Biochemist: The target is beta-lactamase.

Target sequence: MRFAVLGSGSQGNGTLIASADTYVLVDCGFSLRETEKRLLRLGVNPAQLSAILVTHEHADHVHGVGLLSRRYNLPVYLSRGTLRGMRKPIEPAGLLAGGEQLQIGALSIGVIAVAHDAQEPTQYVFSDGERRFGLLTDLGSYCNKVLDGYRDLDALMIESNHCRDMLARGHYPYFLKQRVGGELGHLNNHQAAFLVSELGWQGLQHLVLAHLSSKNNLPQLARQCFVDTLGCDPDWLQLADQDSGLDWRHIA

Starting binder sequence: MEPISPKEAFDIIKDMALLVRSVAFSLIKDEDLKREVIDLADEIWEIAQDASQDAEDAREARRRR

Structural biologist: All structures and binding changes here are computed predictions, and none is confirmed by measurement.

Biochemist: What verdict would you give W45T, in the binder's second helix?

Structural biologist: Unfavourable; predicted binding drops sharply. W45 lies against target Q11, A59, D60 and H63 and hydrogen-bonds to the backbone of target S10. With threonine, the binder has no reliable placement. A small side chain probably cannot fill the space the indole ring occupies. The starting design remains the parent sequence.

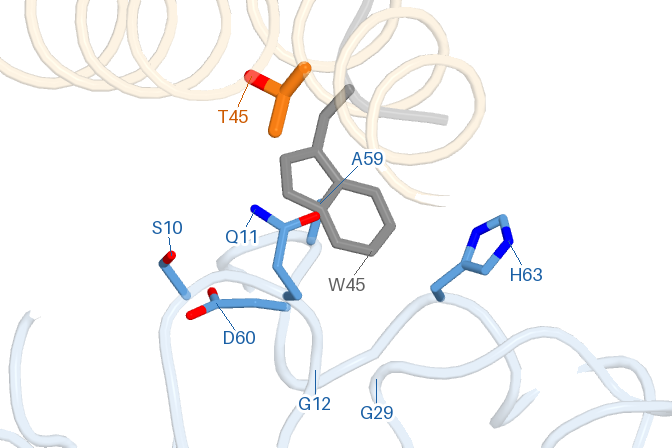
W45T near target S10, Q11, A59, D60 and H63, with the old side chain gray, the new one orange and target residues blue. The close-ups each come from a single predicted structure, whose polar contacts are dashed; some don't hold up in repeat predictions, and the text doesn't count them.

Biochemist: Would F25Y+R35K, one mutation in each helix, tighten or loosen the grip?

Structural biologist: Loosen it, by prediction, so neither is kept. F25 rests on target D117, A118 and Q119; tyrosine adds a hydrogen bond to the A118 backbone but loses Q119. R35 hydrogen-bonds to the backbone of target R84 and M86, whereas lysine finds no lasting partner. Arginine's broad tip may bridge that loop better, though either mutation could be responsible.

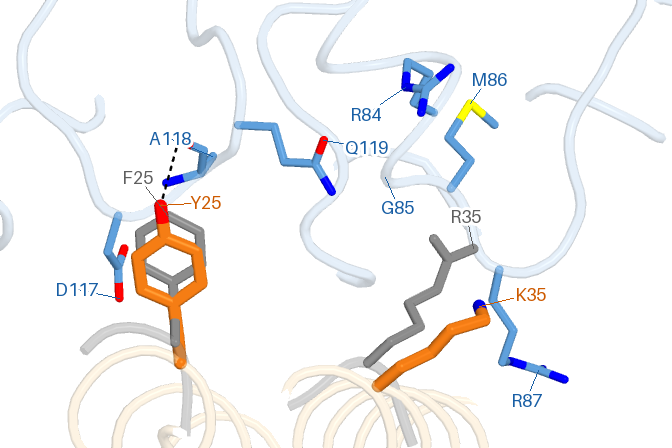
F25Y+R35K with target R84 to R87 and D117 to Q119.

Biochemist: How would you classify binding with S22R+W45Y: increased, decreased or unchanged?

Structural biologist: Greatly decreased in the prediction, and the parent sequence stays. In the first helix, R22 replaces serine's hydrogen bond to target D117 with a salt bridge and also bonds to target H186. Y45 keeps the bond to target S10 but loses Q11 and H63, while binder R35 and Q49 lose bonds to the target backbone. That fits a need for tryptophan's larger ring, although S22R may contribute.

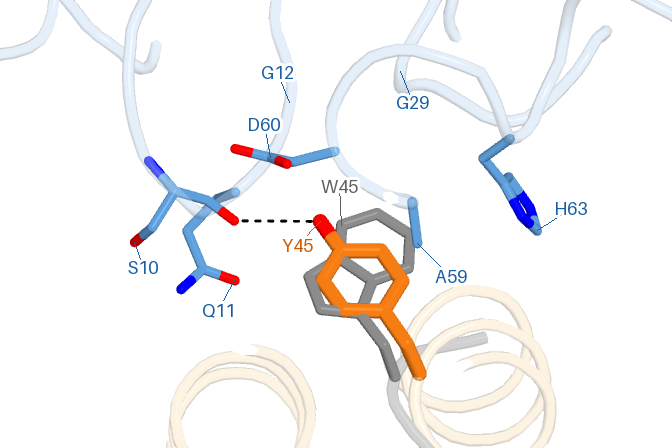
W45Y among target S10, Q11, A59, D60 and H63.

Biochemist: Is K14Y+D39R likely to make the binder stickier?

Structural biologist: No, it is predicted to be less sticky, and is dropped. In the first helix, Y14 preserves lysine's hydrogen bond to target Q11 and also touches S10, but binder D11 and D15 lose their hold on Q11. The ring may crowd them. In the second helix, R39 touches target R87 as aspartate does, now pairing two positive side chains, which could also cost something.

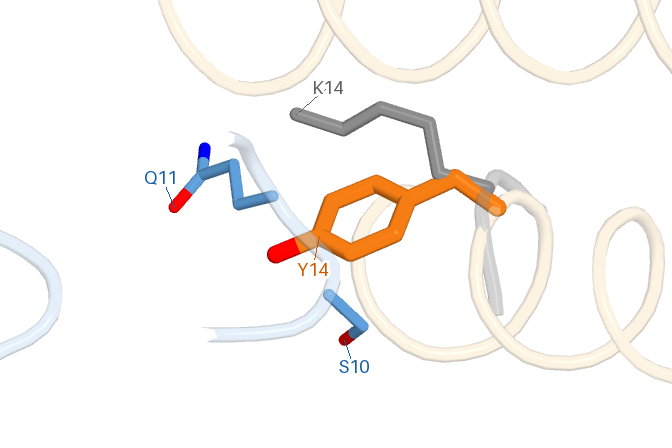
K14Y beside target S10 and Q11.

Biochemist: Does S22Y+F25P favour binding or disfavour it?

Structural biologist: The prediction strongly disfavours it, so the parent sequence stands. Both positions leave target D117: Y22 meets target L176 and R179, and P25 touches only R179. Contacts shift along both helices, with binder D15 losing its bond to target S10 and pairing with K215. Proline tends to bend a helix and tyrosine is much bulkier than serine, so either might reseat the binder.

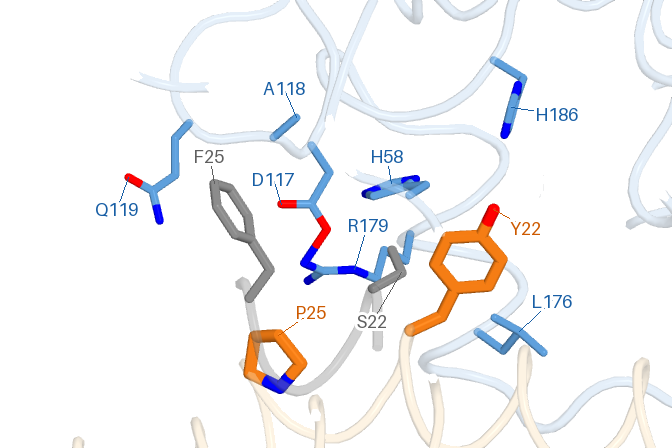
S22Y+F25P with target D117 to Q119, L176 and R179.

Biochemist: What is your verdict on F25R alone?

Structural biologist: Unfavourable; computed binding falls a long way, and it is discarded. Arginine forms a salt bridge with target D117 and a hydrogen bond to the A118 backbone. However, it loses phenylalanine's contact with target Q119 and brings positive charge close to target R179, and binder L19 leaves target Y172. I infer that the new polar bonds cannot offset the repulsion and the missing ring.

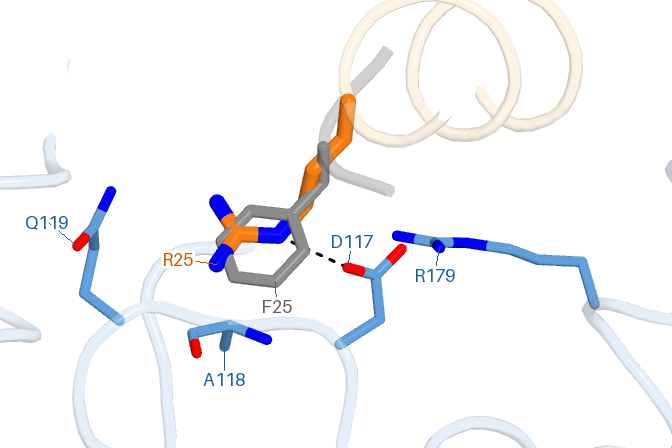
F25R beside target D117, A118, Q119 and R179.

Biochemist: Would the next position's S26H tighten or loosen the grip?

Structural biologist: Tighten it, according to the prediction, and this variant becomes the parent sequence. Histidine retains serine's hydrogen bond to target R179 and extends to target D117 and L184. Its polar ring plausibly covers more surface while still satisfying the arginine. The second helix also gains contacts, including a hydrogen bond from binder D50 to target H63.

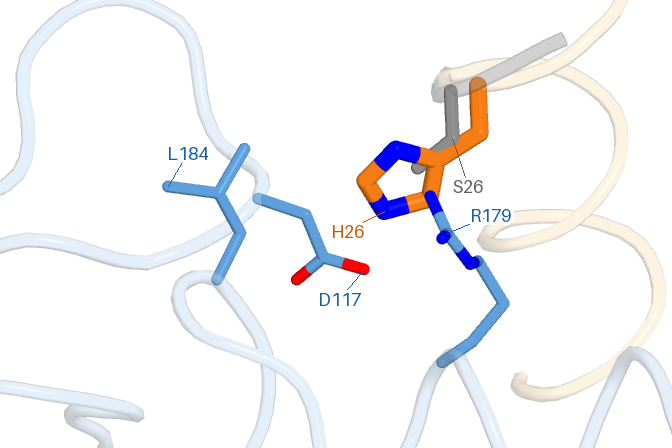
S26H among target D117, R179 and L184.

Biochemist: How does binding change with F25W+D42Q+E46S?

Structural biologist: It is predicted to increase, and all three enter the parent sequence. W25 reaches target Q119, which F25 no longer touches after S26H. In the second helix, D42 merely contacts target A59, while the longer, neutral Q42 also touches H58 and hydrogen-bonds to the backbone of target E57 and A59. S46 gives up glutamate's salt bridge to target R87 but hydrogen-bonds to H63. Target D117 now bonds with binder R21 and H26 instead of S22. No single mutation can take the credit.

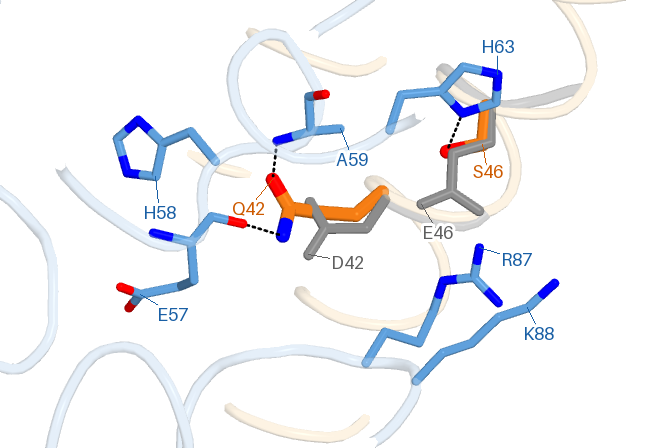
D42Q+E46S with target E57, H58, A59, H63 and R87.

Biochemist: Is D11S+R21L, both in the first helix, likely to be stickier?

Structural biologist: No, far less sticky by prediction, and neither is adopted. In the parent sequence, D11 touches target Q11, and R21 hydrogen-bonds to target H58 and forms a salt bridge with D117. The variant has no dependable binding arrangement. Leucine can make neither of arginine's bonds, but this pair alone cannot assign the blame.

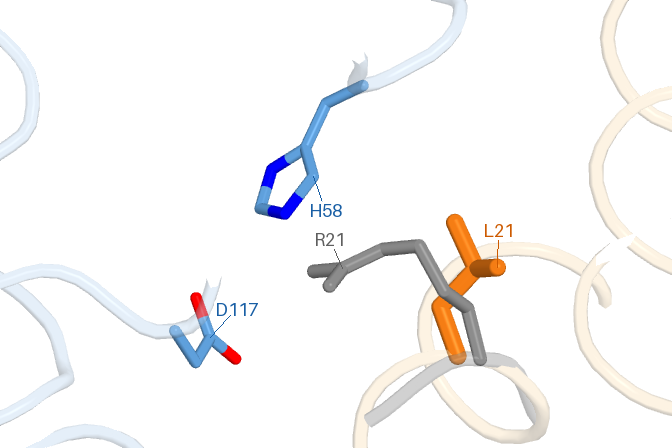
R21L near target H58 and D117, with the variant overlaid on the earlier design's pose.

Biochemist: Does D11S by itself favour or disfavour binding?

Structural biologist: Neither, it seems; predicted binding is about level, and D11 stays. Serine only grazes target Q11, where aspartate sits against it, and a few contacts shift elsewhere. This suggests the side chain matters little, and that the previous variant's loss comes mainly from R21L.

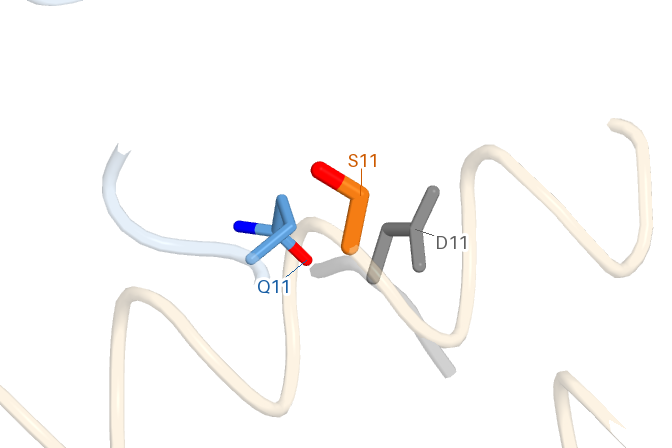
D11S next to target Q11.

Biochemist: What verdict does Q42R+E43A get?

Structural biologist: Unfavourable; modelled binding goes down steeply, leaving the parent sequence in place. R42 abandons target E57, H58 and A59 for the loop from G85 to R87, and A43 loses glutamate's contact with R87. Binder R21 and H26 also lose their bonds to target D117. Losing glutamine's backbone bonds may matter, as may adding positive charge and removing negative charge beside an arginine.

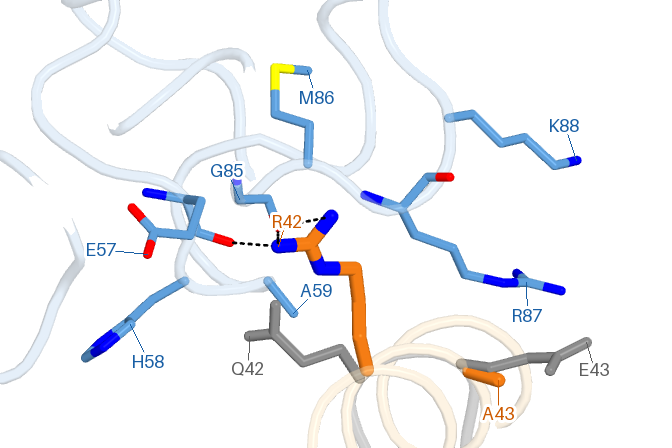
Q42R+E43A with target E57 to A59 and G85 to K88.

Biochemist: Would D11E tighten or loosen the grip?

Structural biologist: Neither, likely; the prediction hardly moves, so the parent sequence keeps aspartate. Glutamate touches target Q11 in the same way. As with serine, this position appears tolerant.

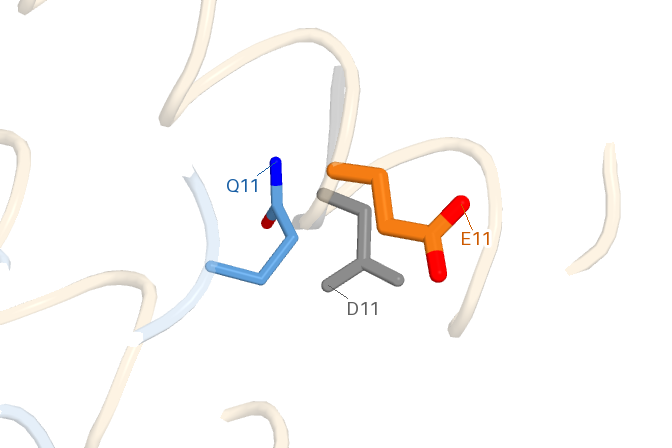
D11E next to target Q11.

Biochemist: And how would you classify Q42F?

Structural biologist: Predicted binding is decreased, so Q42 stays. Phenylalanine settles against target A59, V62 and R87, but cannot hydrogen-bond to the backbone of E57 and A59. Binder R21 also switches its salt bridge from target D117 to E57. With this mutation isolated, glutamine's amide looks more useful here than hydrophobic bulk.

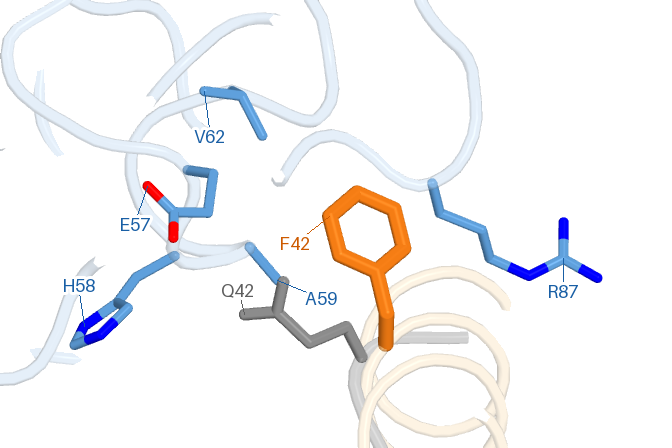
Q42F among target E57, H58, A59, V62 and R87.

Biochemist: Is W25K+Q53S likely to make it stickier?

Structural biologist: No, it is expected to be much less sticky, and is set aside. K25 hydrogen-bonds to the backbone of target D117 but loses tryptophan's contacts with A118 and Q119, while binder R21 and H26 lose their bonds to D117. Late in the second helix, S53 still bonds to target S31, but lacks glutamine's reach to its backbone and to E34. The lysine result echoes F25R, although the shorter serine may share the cost.

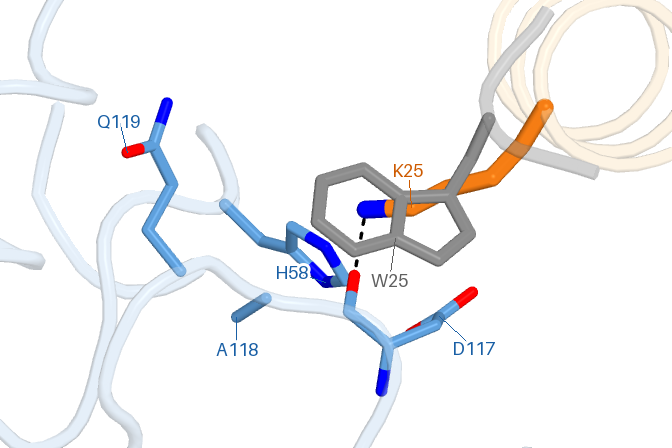
W25K with target H58, D117, A118 and Q119.

Biochemist: Does L18I+Q53E favour binding or disfavour it?

Structural biologist: Favours it, by prediction, and both join the parent sequence. In the first helix, I18 touches target S10 just as leucine does. E53 retains glutamine's hydrogen bonds to the side chain and backbone of target S31 and its contact with E34, and now also nestles against S31. These small differences do not clearly explain the gain or show which mutation supplies it.

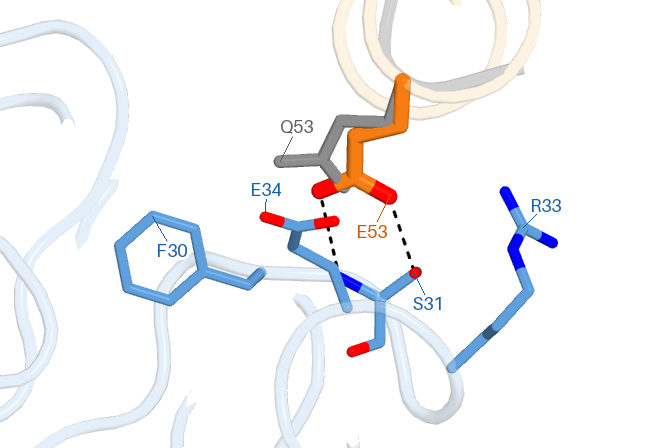
Q53E beside target F30, S31, R33 and E34.

Biochemist: What verdict would you give D11N+D50Y+E53H?

Structural biologist: Unfavourable; predicted binding falls heavily, and none is kept. N11 still touches target Q11, but the backbone hydrogen bond there is gone. Y50 leans on target S31 and H63 without aspartate's bond to H63. H53 adds contact with target F30 but loses the bond to the S31 backbone. Trading hydrogen bonds for ring contacts may be costly here, though the three effects cannot be separated.

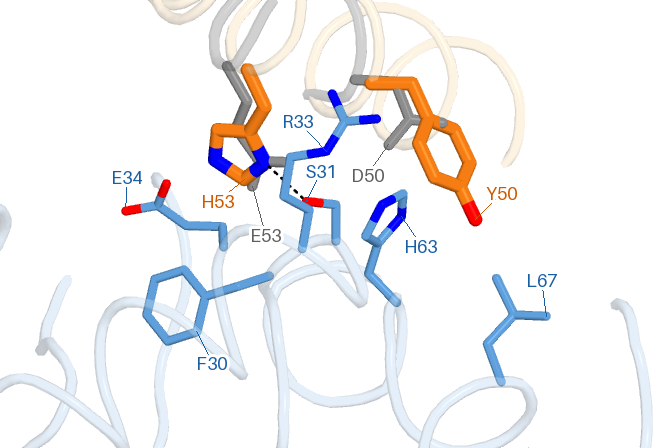
E53H+D50Y with target F30, S31, E34 and H63.

Biochemist: Which design is best overall?

Structural biologist: The one carrying L18I+F25W+S26H+D42Q+E46S+Q53E. It is predicted to bind far better than the start, with a confidently modelled interface.

Final binder sequence: MEPISPKEAFDIIKDMAILVRSVAWHLIKDEDLKREVIDLAQEIWSIAQDASEDAEDAREARRRR

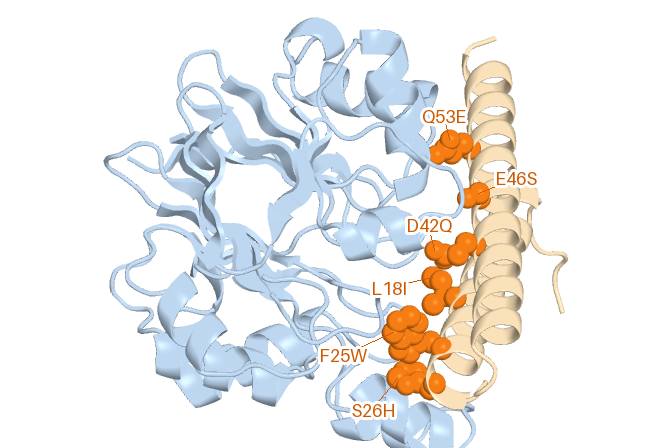
The whole final complex, with the target pale blue, the binder pale orange and side chains that differ from the start as orange spheres.

Biochemist: What does this target want from a binder?

Structural biologist: In the first helix, the predictions favour arginine at 21 beside target H58, an aromatic ring at 25 spanning target D117 to Q119, and histidine at 26 among target D117, R179 and L184. Binder K14 and D15 supply hydrogen bonds around target S10 and Q11, while position 11 tolerates serine or glutamate.

In the second helix, they favour tryptophan at 45, between target S10 and H63, and glutamine at 42 to bond with the backbone of target E57 and A59. Less directly supported are arginine at 35 for the backbone of target R84 and M86, small polar residues at 46 and 50 for target H63, and glutamate at 53 for target S31. Acidic residues at 54, 57 and 60 pair with target R33 or K37, though no variant tests them.

The predictions argue against shrinking binder W45, making 21 or 42 hydrophobic, and placing positive charge at 25, near target R179. Proline at 25 and bulky residues at 22 also look risky, although they appear only alongside other mutations.